Side-chain changes in a minibinder against a bacterial sigma factor

The target was an RNA polymerase sigma factor from Pseudomonadota, one of the proteins that direct the polymerase to promoters. Its site was mostly helical, with small aliphatic side chains and an exposed histidine and tyrosine lying among many arginines and several glutamates.

Target sequence: MEVRDPDVELLRQVAQGDERAARRLVAARLPRVLAFATRVLGERSDAEDVAQEVFLRVWRHAGRWRAGTARFDTWLHTVTLNLCRDRIRRRRETLIAEPPDLPDPTPDAQARMEAAAGARSVATAIASLPERQKLAIILVHYQEMSNIEAATIMSVSVEALESLLSRGRRTLRHSLTGEERRHD

Starting binder, a 63-residue minibinder with two helices: MSKEGLRRELEEARRRRGEAVERLAEMFERAKGDDSDEALRIKPKYLRAVDEYRILEDEIRRL

Backbone model:
Amino acid sequence: MEVRDPDVELLRQVAQGDERAARRLVAARLPRVLAFATRVLGERSDAEDVAQEVFLRVWRHAGRWRAGTARFDTWLHTVTLNLCRDRIRRRRETLIAEPPDLPDPTPDAQARMEAAAGARSVATAIASLPERQKLAIILVHYQEMSNIEAATIMSVSVEALESLLSRGRRTLRHSLTGEERRHD
Amino acid sequence: MSKEGLRRELEEARRRRGEAVERLAEMFERAKGDDSDEALRIKPKYLRAVDEYRILEDEIRRL
Repeated sequence: MEVRDPDVELLRQVAQGDERAARRLVAARLPRVLAFATRVLGERSDAEDVAQEVFLRVWRHAGRWRAGTARFDTWLHTVTLNLCRDRIRRRRETLIAEPPDLPDPTPDAQARMEAAAGARSVATAIASLPERQKLAIILVHYQEMSNIEAATIMSVSVEALESLLSRGRRTLRHSLTGEERRHD
Repeated sequence: MSKEGLRRELEEARRRRGEAVERLAEMFERAKGDDSDEALRIKPKYLRAVDEYRILEDEIRRL
């Protein structure tokens, strides 16, 4: 079908070496990949490196893509998450072995992003969630993945994904959902 | 990959996100008075569209 995976034809063209198709794919997916990786990693510079590696993998994978399996966006997010987890693992190892003295991130770009002060408050609250709850919220609410797709990306059952969302939403009520409907 | 061609595609993607930001802002204003469930559904979509718009602006500027 057309709407569920509109990129099947685009991926075919990319696999054939069509540079215009490649530019269209990057433009369509780079912002989503960067936004996802930035929320997972908490740092834009690492997210840009992840995005670069993601697209290298897309170029290698495009020729093997087949319609009728999981959506391309599901695969794309799985690759992105795996690369983010690799960076988090390496970051922890580096931090342990690294001298102190890392300066805090510069605040002025962050202050400009506070044109939506609610956006900063929500971002801080999400960063404070336990990791699996955070990922579930990011995938379902920000990346608009279905519960089934998010469960696939996270390698958990749909039931576990739904439990993570329920707990994450409860914690974020004032920042993300506003009000919890307990009677319903 | 041609920088000029990529710039054009990124500019088109940014334009679409800008339209989404405007549409979602209007939808949120209509919903926040009486329909808190719809407003809650709209807010993450709006924030994502703003995020992606800013990302695209940065990428275009770096070309």

All structures and binding effects described here were computed, and would need to be confirmed by experiment. Each mutant was made from and compared with the template, the best design up to that point. Mutations always refer to the binder.

The first mutant combined D51R, E52M and E59Y. Binder D51 and E59 had formed salt bridges with target R39 and R44, respectively, and binder E52 had rested on target P31 and R32. When the set was evaluated for its effect on binding, the prediction was strongly unfavorable. No reliable bound structure emerged. Removing acids that faced arginines, and adding a positive charge, probably spoiled the charge match.

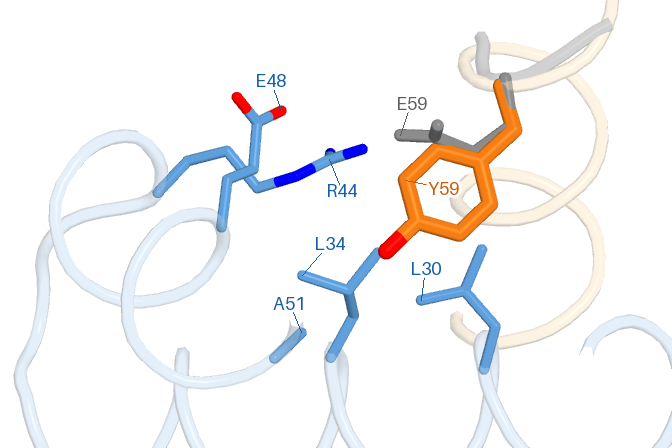
E59Y overlaid on the template's pose near target L30, L34, R44 and E48, with the old side chain gray, the new one orange and target residues blue. Dashes in these pictures mark polar contacts in a single prediction; the description keeps to bonds found in a majority of the models.

E9D, K45N and R48A were tested together. Binder E9 had touched target R23 and R24, and binder K45 target E144, while binder R48 had paired with E144 and hydrogen-bonded to the backbone of target Y142. After these mutations, the binder was predicted to hold the target far more loosely than the template did. Its placement was uncertain, plausibly because alanine could make neither of the arginine's polar bonds.

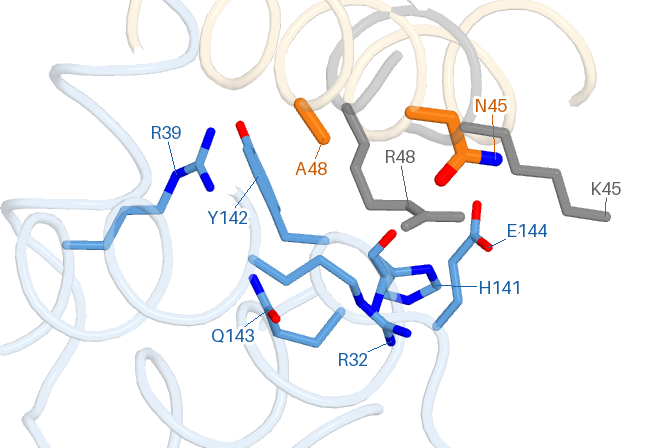
R48A and K45N with target R32, Y142 and E144.

A13G and L56F changed residues that had lain against target A27 and P31, respectively. In the prediction, this form performed far worse than the template, and it could not be placed with confidence. Glycine may have weakened the first helix, or the phenyl ring may have been too bulky beside target P31.

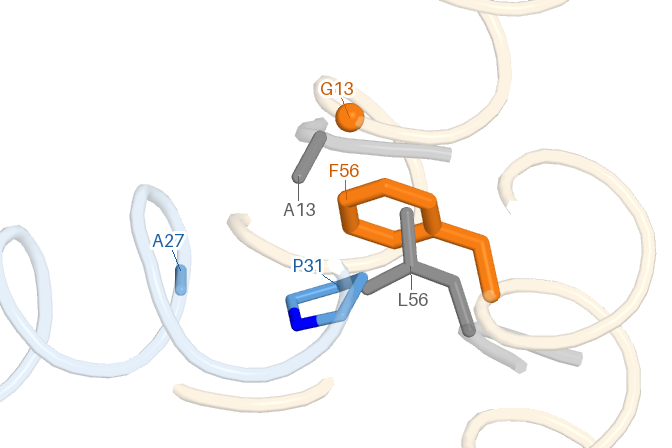
L56F and A13G with target A27 and P31.

L10A, R48Y and R62I removed a leucine touching target A27, the arginine bonded to target Y142 and E144, and an arginine paired with target E48. The predicted effect was strongly unfavorable, and the binding mode was unresolved. The loss of both salt bridges along with nonpolar bulk may have been more than the interface could bear.

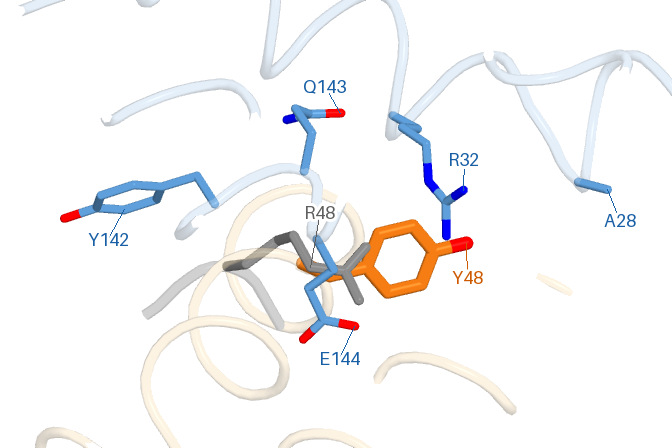
R48Y overlaid on the template's pose near target R32, Y142 and E144.

R48Y was also combined with E9N and R62P, which altered the residues beside target R23 and R24 and target E48, respectively. The computed verdict on binding was strongly unfavorable, again without a dependable complex. Every mutant lacking binder R48 had fared badly, suggesting that its bonds mattered, although it was never changed alone.

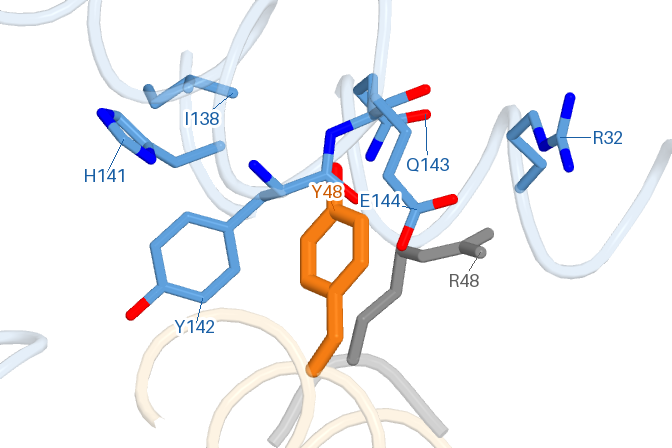
R48Y overlaid on the template's pose near target H141, Y142, Q143 and E144.

L40H and L56W replaced a leucine that had grazed target L176 and E179 and another resting on target P31. The binder was then expected to hold on far more loosely than the template, and its position was undefined. As with L56F, an aromatic ring may have fitted poorly at binder position 56, but the polar histidine could also have contributed.

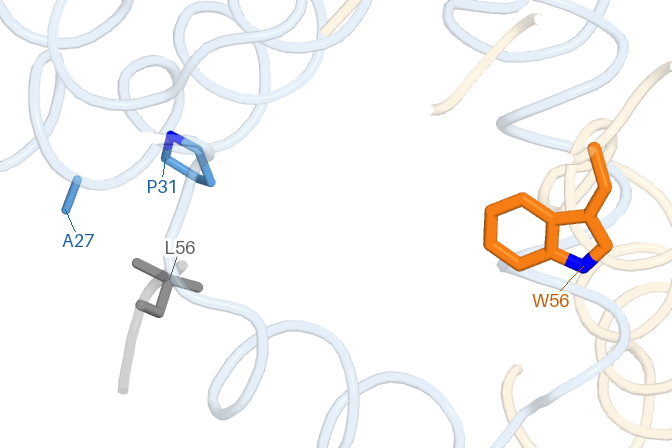
L56W overlaid on the template's pose near target A27 and P31.

P44L, L47A and R54L all fell in the second helix. Binder P44 had touched target H141, binder L47 target A119 and Y142, and binder R54 target M113. This form was predicted to perform far better than the template and replaced it. Binder L44 reached target I126 as well as H141, and binder A47 sat against target A119 and V122, while binder L54 made only glancing contacts. Elsewhere, binder F28 met target G118, binder L40 met target R169, and binder D35 gained a backbone hydrogen bond to target R173. Replacing proline probably steadied the helix, and the small alanine may have let it settle closer, but the contributions were not separated.

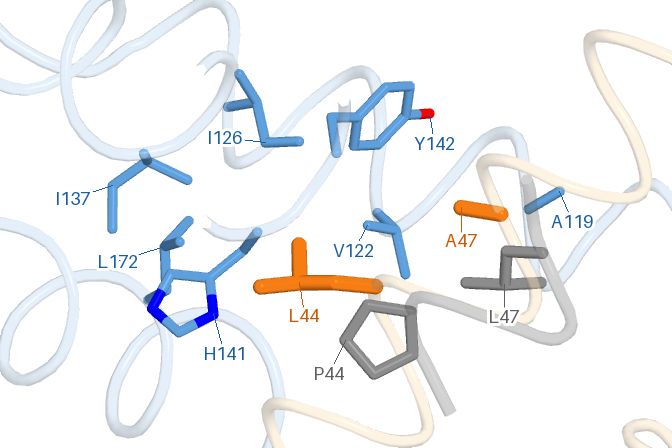
P44L and L47A with target A119, V122, I126 and H141.

G33N, E59Q and R62H changed a loop glycine that had brushed target T177, a glutamate on target L30, and the arginine paired with target E48. Essentially no effect was predicted, and the template was retained. Binder N33 and Q59 kept the old contacts, whereas binder H62 had no stable partner. The salt bridge to target E48 thus seemed dispensable, perhaps because repulsion from target R44 disappeared with it.

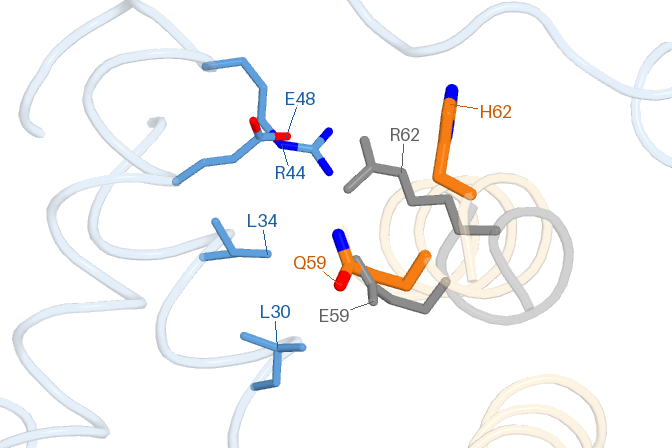
E59Q and R62H with target L30, L34, R44 and E48.

In the mutant carrying G5N, Y53R and L56E, the original residues had skimmed target R23, lain against target R112 and covered target P31, respectively. The calculated effect on binding was unfavorable. Binder N5 met target R23 and binder E56 stayed on target P31, but binder R53 and E57 both lost touch with target R112. Like charges facing each other, and a carboxylate on a nonpolar proline ring, probably outweighed the contacts gained elsewhere.

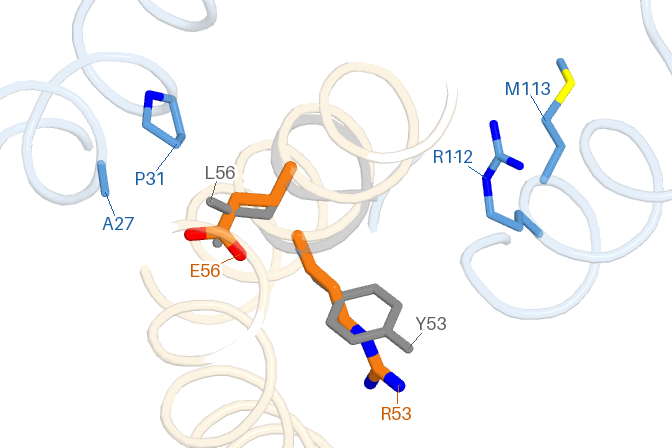
L56E and Y53R with target P31 and R112.

R7K, L10F and R62K came next. Binder R7 had lacked a lasting partner, binder L10 had touched target A27, and binder R62 had paired with target E48. The resulting binder was predicted to grip the target more tightly than the template and took its place. Binder F10 spread across target V26, A27 and L30, while both lysines behaved like the arginines before them. Binder Y46 also reached target A115, and binder G33 gained a backbone hydrogen bond to target R181. Fuller coverage of the nonpolar patch by the phenyl ring was the likeliest explanation.

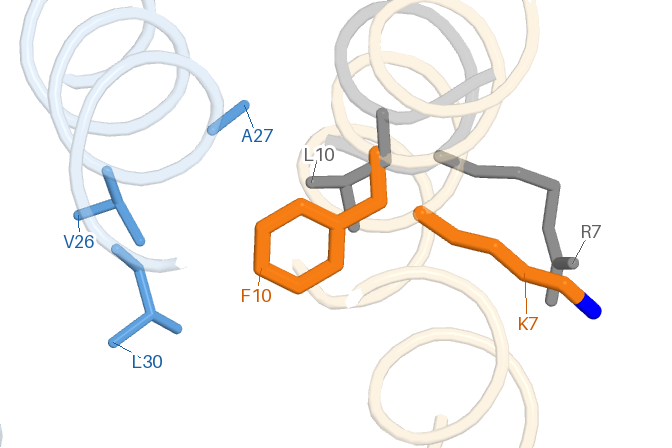
L10F and R7K with target V26, A27 and L30.

L6E, L40W and E52W replaced residues lying on target R23 and V26, on target R169, L172 and R173, and on target P31 and R32, respectively. This form was computed to perform far worse than the template. Binder E6 lost target V26, and although the tryptophans kept the old contacts and binder W40 added target H141, the salt bridge from binder D37 to target R169 broke. The large ring at position 40 may have disturbed that pair.

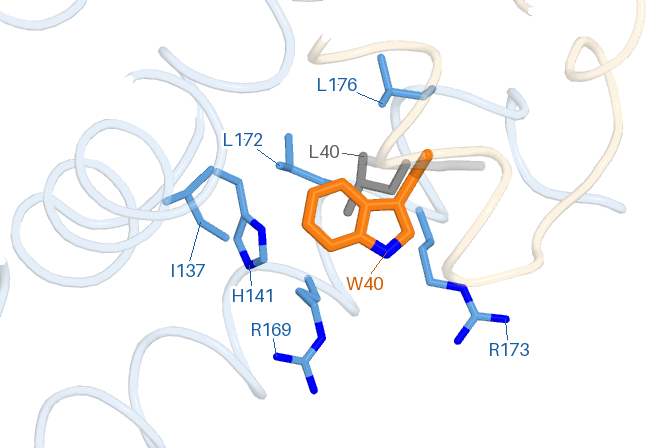
L40W with target H141, R169, L172 and R173.

L6V, E9D and F28Y altered the leucine on target R23 and V26, the glutamate now paired with target R24, and the phenylalanine on target G118. The predicted effect was unfavorable. Binder V6 fell short of target V26, binder D9 switched to target R23, and binder M1 left target A22, while binder Y28 kept its contact. The shorter side chains probably anchored the first helix less well.

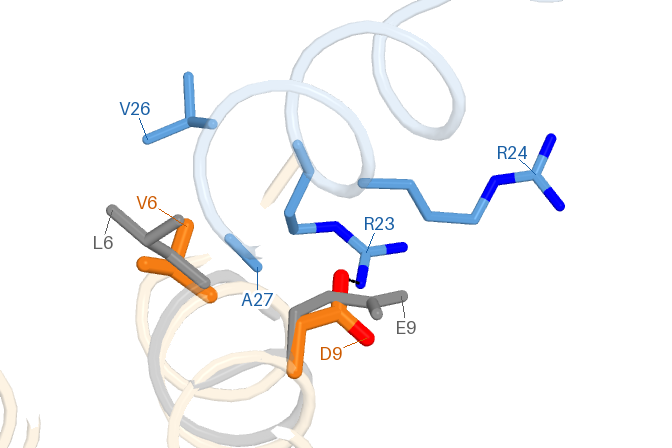
E9D and L6V with target R23, R24 and V26.

L6Y, A31F and D51W were evaluated together. Binder L6 had lain on target R23 and V26, binder A31 had grazed target E180, and binder D51 had bonded to target R39 and Y142. The predicted effect on binding was strongly unfavorable. Binder Y6 and F31 made the same contacts as before, and binder W51 touched target R39, P100, L102 and A123 without the polar bonds. Binder M1 came away from the target, and binder D37 lost target R169. The added bulk apparently did not compensate for the lost charge pairs.

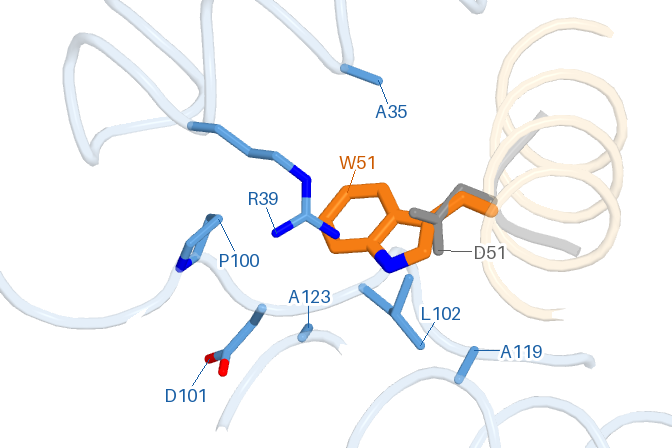
D51W with target R39, P100, L102 and A123.

G18K and D35Y changed a glycine with no persistent target contact and a loop aspartate with a backbone hydrogen bond to target R173. With these mutations the binder was expected to hold on more tightly than the template, and it became the new template. Binder Y35 kept that bond and lay against target R173, H174, T177 and R181, and binder D34 gained a backbone hydrogen bond to target T177. Aromatic rings sit well against arginine and histidine, which may explain the gain, though binder K18, still out of contact, could have helped by stabilizing its helix.

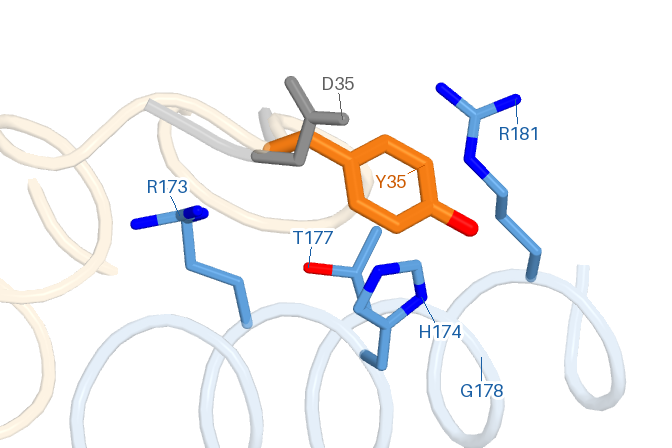
D35Y with target R173, H174, T177 and R181.

F10W, L44Q and K62H replaced the ring on target V26, A27 and L30, the leucine on target V122, I126 and H141, and the lysine paired with target E48. The modelled performance was far worse than the template's. The binder shifted, and none of the new residues held a stable contact. Because histidine at position 62 had been tolerated earlier, an oversized tryptophan or a polar glutamine at a nonpolar patch was the more probable cause.

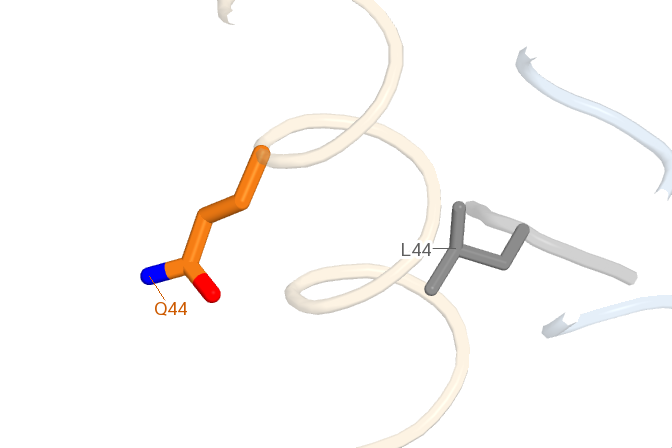
L44Q with the template binder overlaid on the mutant's pose, where no target residue is near enough to draw.

E9D, A13V and A47G altered the glutamate paired with target R24, an alanine skimming target A27, and the alanine on target A119 and V122. The prediction was strongly unfavorable. Binder D9 again switched to target R23 and binder V13 pressed on target A27, but binder G47 kept only faint contacts, and binder D37 lost target R169. Glycine probably left a gap and loosened the helix.

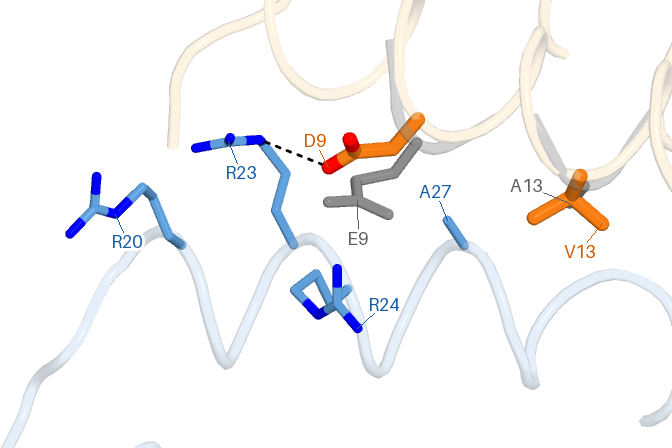
E9D and A13V with target R23, R24 and A27.

The best design overall carried R7K, L10F, G18K, D35Y, P44L, L47A, R54L and R62K. It was predicted to bind far better than the starting design, with a confidently modelled interface.

Final sequence: MSKEGLKREFEEARRRRKEAVERLAEMFERAKGDYSDEALRIKLKYARAVDEYLILEDEIRKL

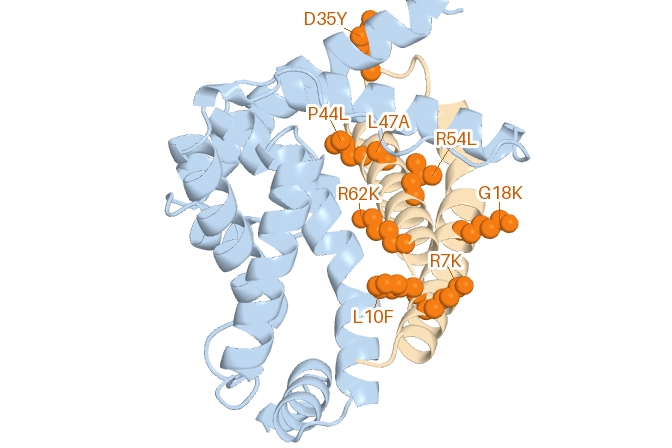
The final complex, with the target pale blue, the binder pale orange and the side chains that differ from the start as orange spheres.

Although no mutation was tested alone, the predictions favored nonpolar side chains of well-matched size. On the binder, these were phenylalanine at 10 over target V26, A27 and L30, leucine at 44 against target V122, I126 and H141, and alanine at 47 against target A119 and V122. Leucine was also preferred at binder positions 6, 40 and 56, and tyrosine at 35 beside target R173 and H174. Around these, the models favored binder E9, D37 and D51 opposite target R24, R169 and R39, respectively, and binder R48 bonded to target Y142 and E144, whereas position 62 was more forgiving. They argued against tryptophan at the interface positions tried, glycine in place of helical alanines, polar residues on the nonpolar patches, shortening binder E9, and new positive charges facing the target's arginines.